Mutations in a nanobody directed at BdrN

An isoleucine on a helix of the bacterial protein BdrN lies at the heart of the site considered here. The starting nanobody surrounds it, touching its side chain and hydrogen-bonding to its backbone.

Target sequence: MADVSPSWKDWHCYRNPLRVYSPDFDILVSYFNEVYPIIDASDNTERDRFDVCFDNWIKKDYWIKIIHNIEVDLINSSKDEQEFLNTFITWIKEALQHTSVIVVEGNL

Starting nanobody sequence: QVQLQESGGGLVQAGGSLRLSCAASGSEFIINVMGWYRQAPGKEREFVAAITYEGTTRYRDSVKGRFTISRDNAKNTVYLQMNSLKPEDTAVYYCAAFIIDGLDHSQYWGQGTQVTVSS

All structures and changes in binding described here are computed predictions, and none is measured. Residues are numbered sequentially along each chain, without an antibody numbering scheme.

The isoleucine, I75, forms a nonpolar patch with V72 and L74. Around it the target presents acidic E34, E71 and D73 and polar H68, N76, Q82 and N86. The nanobody meets this surface with its three binding loops, CDR1 to CDR3, and with framework residues Y37 and F47. Mutations are always in the nanobody. Each variant is made from the running best, initially the starting design, and compared with it.

Variant 1. G35S with I100L is predicted to be very harmful. In the starting design, G35 of CDR1 grazes target I75, and I100 of CDR3 rests against target L74. The variant has no reliable bound model, so its contacts are unknown. Serine may crowd the space beside I75, or leucine's different branching may fit poorly, but the effects cannot be separated.

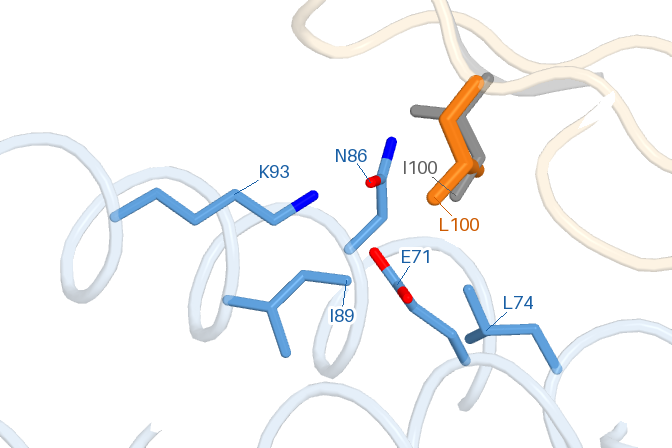
I100L near target E71, L74 and N86, with the old side chain in gray, the new one in orange and target residues in blue. Dashes in these pictures mark polar contacts in a single prediction; some don't hold up in repeat predictions, and the text doesn't count them.

Variant 2. With A97S and G102S, both in CDR3, predicted affinity decreases sharply. A97 has only a marginal contact with target I75, whereas the backbone of G102 hydrogen-bonds to target N86. The variant cannot be placed with confidence. Glycine allows backbone angles that other residues disfavor, so serine might distort the loop at N86, although A97S may also contribute.

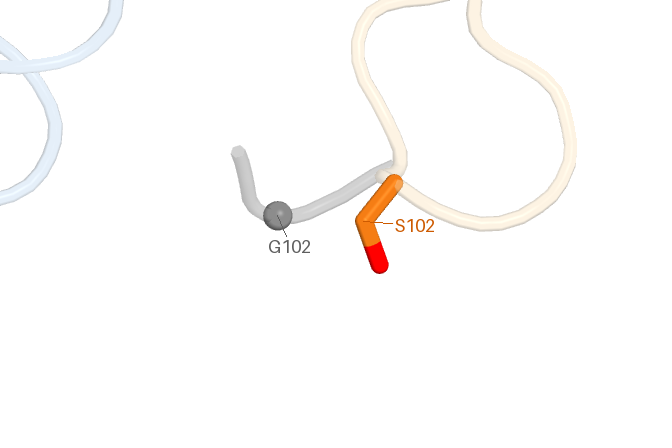
G102S, with the variant superimposed on the earlier design's pose and no target residue near enough to show.

Variant 3. T57I and H105L make the nanobody more likely to bind, by the model. In CDR3, H105 contacts target Q82, and its leucine replacement reaches N86 as well. Position 57 in CDR2 only brushes target V72 with either side chain. Elsewhere, nanobody I100 gains a contact with target E71, while nanobody L103 loses one with T87. The broader packing of L105 is the likelier source of the gain, though it is not tested alone. Both mutations enter the running best.

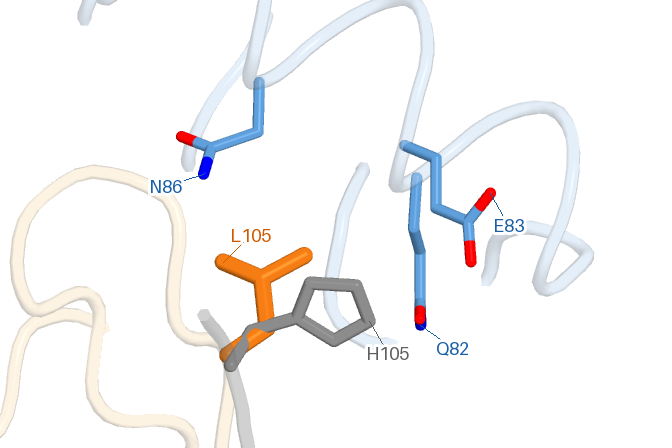
H105L beside target Q82, E83 and N86.

Variant 4. Combining R58G, F98I and I100N greatly decreases predicted affinity. R58 of CDR2 forms salt bridges with target E34 and D73 and lies against V72. In CDR3, F98 covers target L74, I75 and Q82, and I100 meets E71 and L74. No dependable complex emerges for the variant. Glycine cannot supply the salt bridges, and asparagine puts a polar amide beside a leucine, so several causes are plausible.

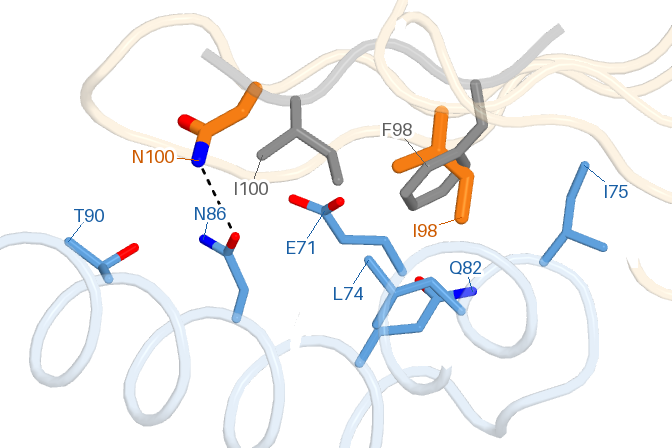
F98I and I100N with target E71, L74, I75 and Q82.

Variant 5. F29Y plus T52I leaves the nanobody far less likely to bind, by the model. F29 in CDR1 has no persistent contact with the target, and T52 in CDR2 sits against target V72. The variant's binding position is uncertain. Isoleucine would ordinarily suit a valine neighbor, so the known contacts do not explain the loss.

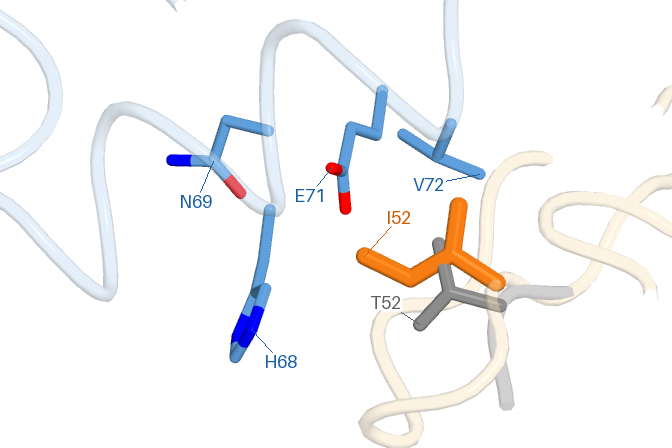
T52I overlaid on the earlier design's pose, near target H68, E71 and V72.

Variant 6. G35N, A50W and T52K are together predicted to be highly harmful. G35 and A50, the latter in CDR2, are very small residues just within reach of target I75, and A50 and T52 both border V72. The model finds no convincing placement for the variant. Larger side chains at these positions could hold the nanobody off the helix, and lysine also brings a charge close to the nonpolar patch.

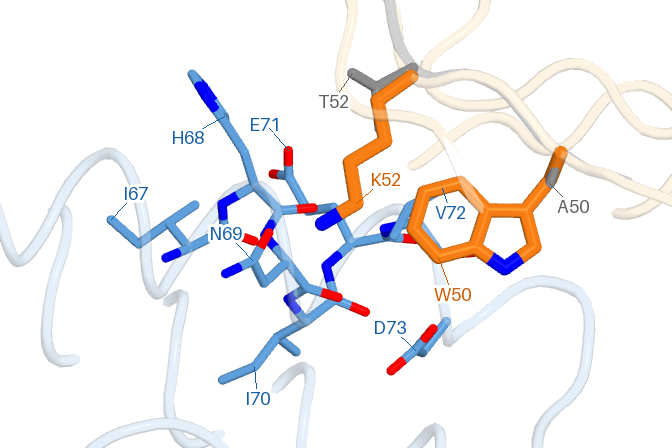
T52K and A50W superimposed on the earlier design's pose, alongside target residues I67 to D73.

Variant 7. Predicted affinity falls steeply with T56S, R58H and G102H. In the running best, T56 of CDR2 touches target H68 and V72, R58 pairs with E34 and D73, and G102 bonds to N86. The new contacts cannot be assigned reliably. Histidine is shorter than arginine and mostly uncharged, making it a doubtful partner for the acidic pair, but the lost methyl group at 56 or the added bulk at 102 could matter too.

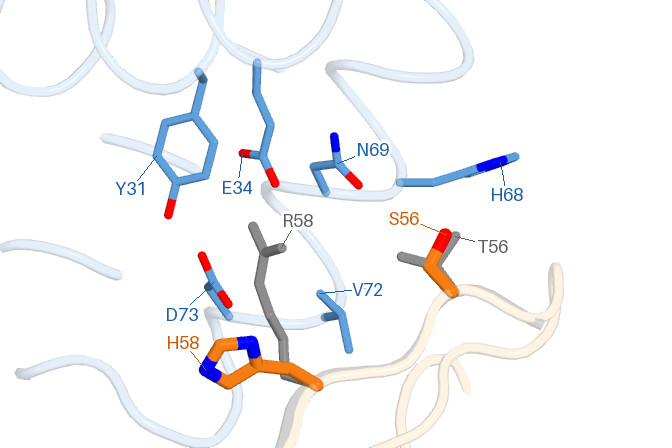
R58H and T56S laid over the earlier design's pose, with target E34, H68, V72 and D73.

Variant 8. I51E with L103I is predicted to be harmful. L103 in CDR3 lies against target T90, whereas isoleucine loses that contact and only skims N86 and T87. Position 51 in CDR2 stays at the fringe of target V72. Branching closer to the backbone may shorten the useful reach of residue 103, and glutamate at the normally inward-facing position 51 may unsettle the nanobody itself.

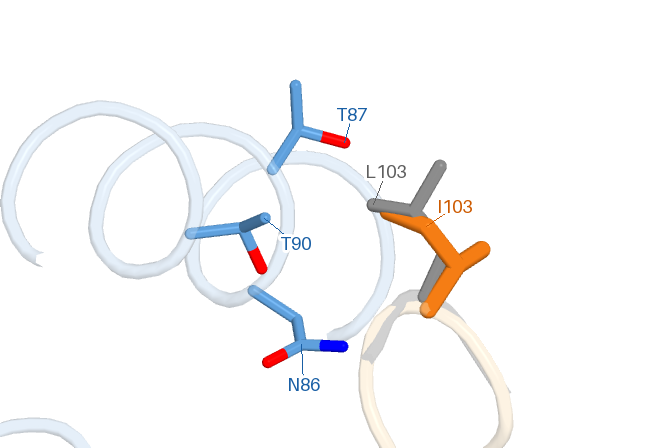
L103I beside target N86, T87 and T90.

Variant 9. A nanobody carrying R58K, F98Y and G102H is much less likely to bind, by the model. The original residues engage the target's acidic pair, its L74 and I75 patch, and its N86, respectively, and the variant yields no trustworthy complex. Lysine retains the charge and tyrosine the ring, so replacing glycine is the most drastic change chemically, though that does not establish it as the cause.

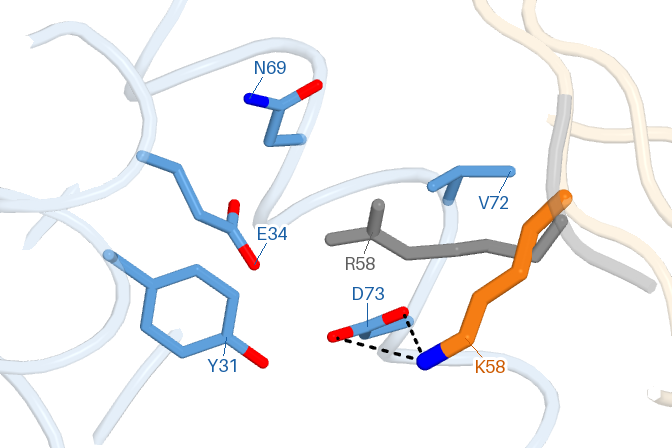
R58K near target E34, V72 and D73.

Variant 10. V33I, T56V and G102D produce a large decrease in predicted affinity. V33 of CDR1 fits against target V72 and I75, where an extra carbon may be hard to accommodate. Valine at 56 removes a hydroxyl near target H68, and aspartate at 102 adds a charged side chain where the backbone meets N86. With no secure model of the complex, these explanations remain conjectures.

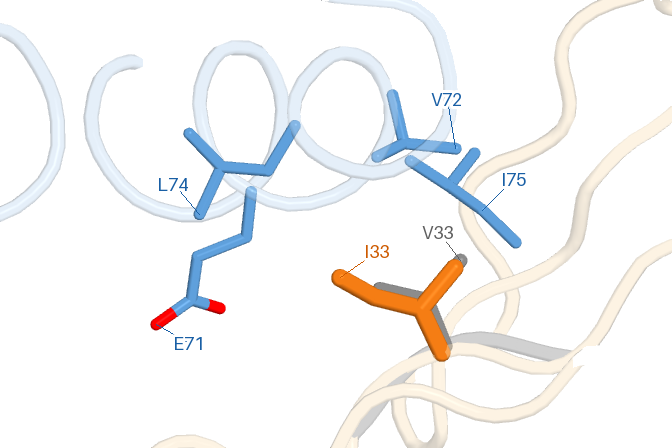
V33I among target E71, V72, L74 and I75.

Variant 11. The combination of E54H, R58K and F98Y is predicted to be strongly harmful. K58 keeps the salt bridge to target D73 but loses the one to E34. Y98 still covers target L74 and I75 and now hydrogen-bonds to Q82, while H54 in CDR2 stays against H68 and removes a negative charge near E71. Nanobody Y37 and F47 gain packing against I75, but Q107 loses its hydrogen bond to that residue's backbone. The lost polar contacts may outweigh the gains, and arginine's broad guanidinium group seems better able than lysine's amine to span both acids.

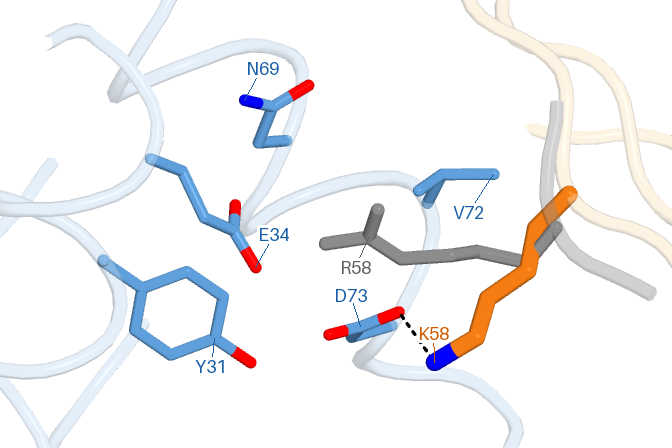
R58K with target Y31, E34, N69, V72 and D73.

Variant 12. With E54L and T56Y, predicted affinity decreases. L54 retains the contact with target H68 and removes the like charge near E71. Y56 touches target K65 and H68 but gives up threonine's contact with V72, and nanobody Y37 gains one with I75. Trading V72 for the more peripheral K65 may be unfavorable, and any benefit from neutralizing position 54 is too small to produce a net gain.

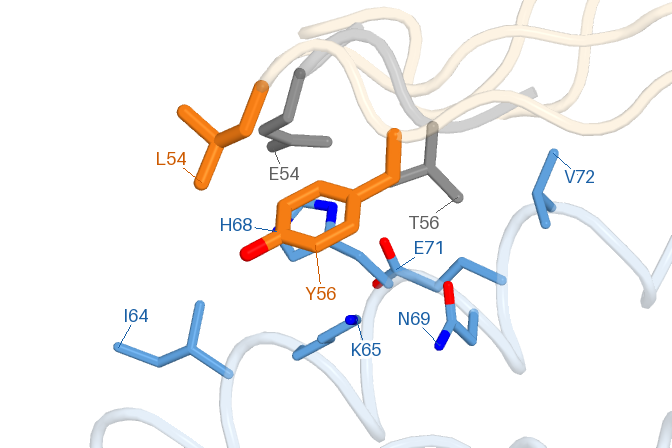
T56Y and E54L near target K65, H68, E71 and V72.

Variant 13. I30P with F98L is predicted to be helpful. L98 keeps phenylalanine's contacts with target L74 and I75 and drops the one with Q82. Nanobody L103 regains target T87, while I100 parts from L74. Position 30 in CDR1 makes no lasting target contact before or after. Leucine may fit the aliphatic patch more comfortably, or proline may steady CDR1, and the contacts do not decide between these readings. Both mutations are carried forward.

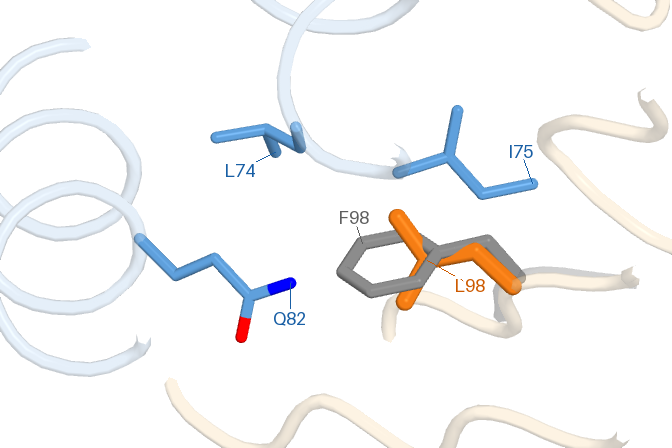
F98L beside target L74, I75 and Q82.

Variant 14. T52I and D101L are predicted to be harmless, leaving affinity about unchanged. I52 adds target H68 to threonine's contacts with E71 and V72, and position 101 in CDR3 has no consistent partner with either residue. Nanobody V33 loses target V72 and I100 loses E71, which may offset the addition. Isoleucine at 52 is evidently tolerated here, so the loss in variant 5 may reflect F29Y or the different surrounding sequence. Neither mutation is retained.

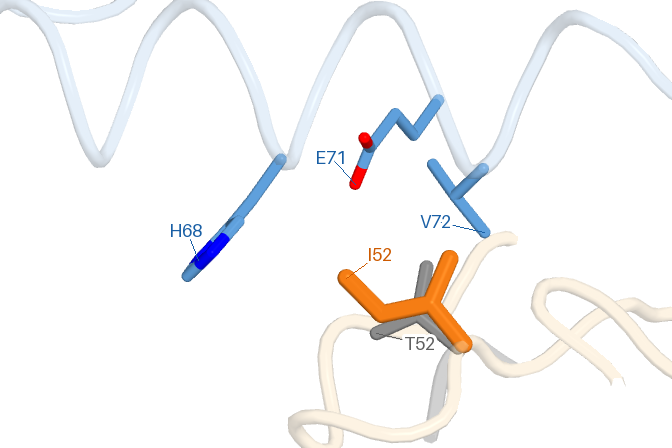
T52I with target H68, E71 and V72.

Variant 15. T52K and I100T make binding far less likely, by the model. Both original residues touch target E71, and T52 also touches V72. The variant settles into no reliable position. Although lysine might be expected to pair with E71, its long, charged side chain may not suit a spot so close to the helix. That reading agrees with variant 6, but the smaller, more polar residue at 100 could equally be responsible.

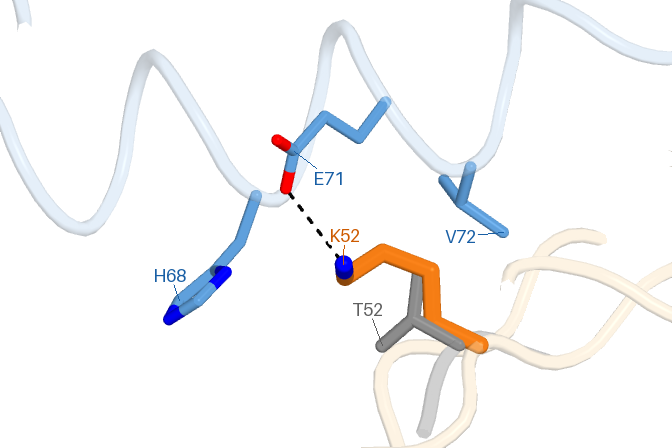
T52K near target H68, E71 and V72.

Variant 16. Predicted affinity decreases greatly with A50D and I57D. Both CDR2 positions lie at the margin of target V72, and A50 also approaches I75. No credible bound structure is obtained. Aspartates here would probably be costly to strip of water beside the nonpolar patch, and they add negative charge facing an already acidic helix.

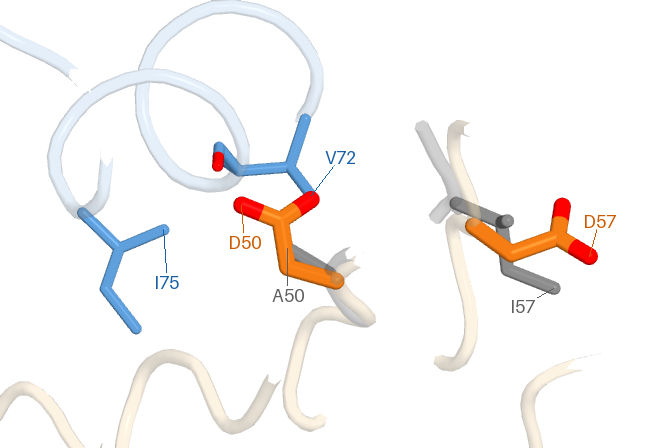
A50D and I57D overlaid on the earlier design's pose, with target V72 and I75.

Variant 17. With T52H, Y53R and D101L, predicted affinity increases. H52 keeps the contacts with target E71 and V72, extends to H68 and forms a hydrogen bond to E71. Nanobody E54 no longer sits close to the like charge of E71, L105 gains target L74, and T56 loses H68. Neither R53 nor L101 engages the target steadily, nor do the residues they replace. The new hydrogen bond is a plausible cause, although both other mutations make the nanobody more positive and could help at a distance. All three join the running best.

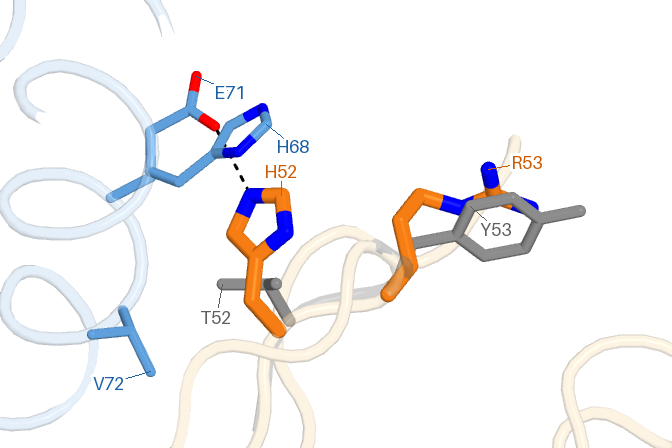
T52H and Y53R with target H68, E71 and V72.

Variant 18. H52Y together with A96V is predicted to be very harmful. Y52 reproduces histidine's contacts, including the hydrogen bond to target E71, and V96 in CDR3 touches I75 as alanine does. The losses lie elsewhere in CDR3: the backbone hydrogen bond from L103 to target N86, and the packing of L105 against L74 and of Q107 against I75. One or both larger side chains may displace the loop while keeping their own partners.

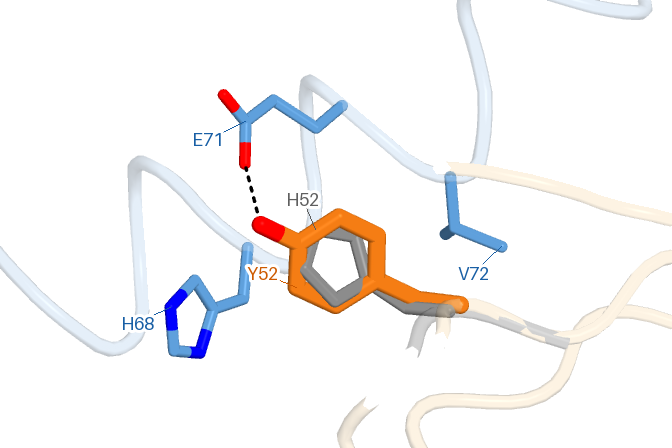
H52Y beside target H68, E71 and V72.

Variant 19. By the model, I51L and L105K leave the nanobody much less likely to bind. K105 retains target Q82 and N86 but loses L74, and nanobody Y37 no longer packs against target N76. Residue 51 remains only just in reach of target V72. A charged side chain is probably a poor substitute for leucine at the edge of the nonpolar patch, though I51L could also alter the support beneath CDR2.

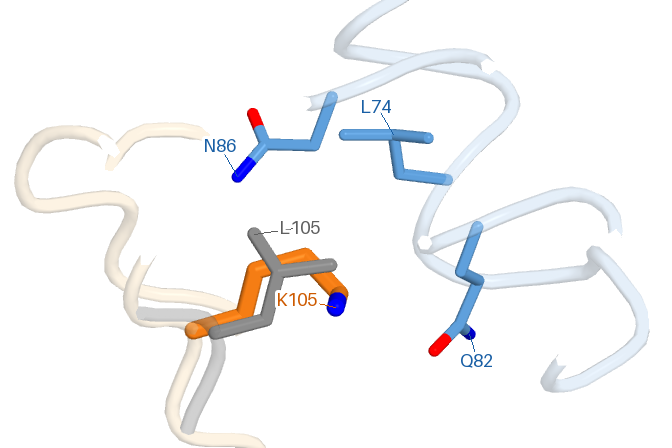
L105K near target L74, Q82 and N86.

The best design overall is variant 17, which carries I30P, T52H, Y53R, T57I, F98L, D101L and H105L. By the model, it is far more likely to bind than the starting nanobody.

Final sequence: QVQLQESGGGLVQAGGSLRLSCAASGSEFPINVMGWYRQAPGKEREFVAAIHREGTIRYRDSVKGRFTISRDNAKNTVYLQMNSLKPEDTAVYYCAALIILGLDLSQYWGQGTQVTVSS

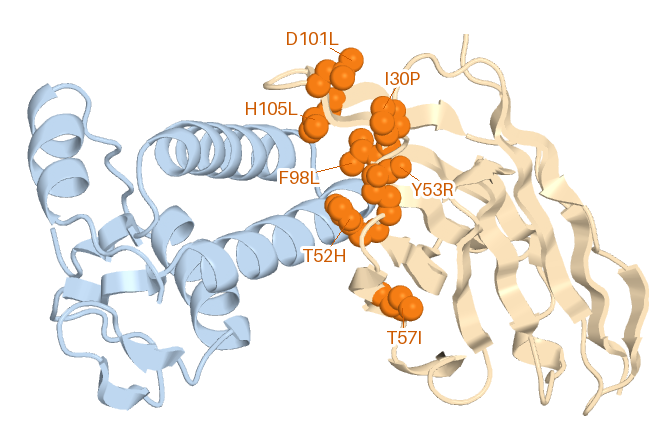
The whole final complex, with the target in pale blue, the nanobody in pale orange and the side chains that differ from the start as orange spheres.

The final interface is modelled with confidence, and the predictions favor compact, mostly aliphatic side chains over target V72, L74 and I75. Nanobody V33, T56, A96, L98 and L105 provide this cover, with I100 against target E71 and L103 against T87 and T90. Polar contacts surround it. Nanobody Y37 and Q107 hydrogen-bond to the backbone of I75 and to N76 and Q82, respectively, F47 rests on N76, and the backbones of G102 and L103 bond to N86. Facing the target's acids, the predictions favor arginine at 58, which bridges E34 and D73, and histidine at 52, which bonds to E71 while touching H68 and V72.

The predictions disfavor variants that replace R58 or G102, enlarge G35, A50 or A96, place acidic residues at 50, 51 or 57, or put lysine at 52 or 105. Because every variant combines mutations, each single-position preference is an inference. Taken together, they favor a binder that stays small where it lies closest to the helix, meets the nonpolar patch with leucine-like side chains, and offers arginine and hydrogen-bond donors to the acidic rim.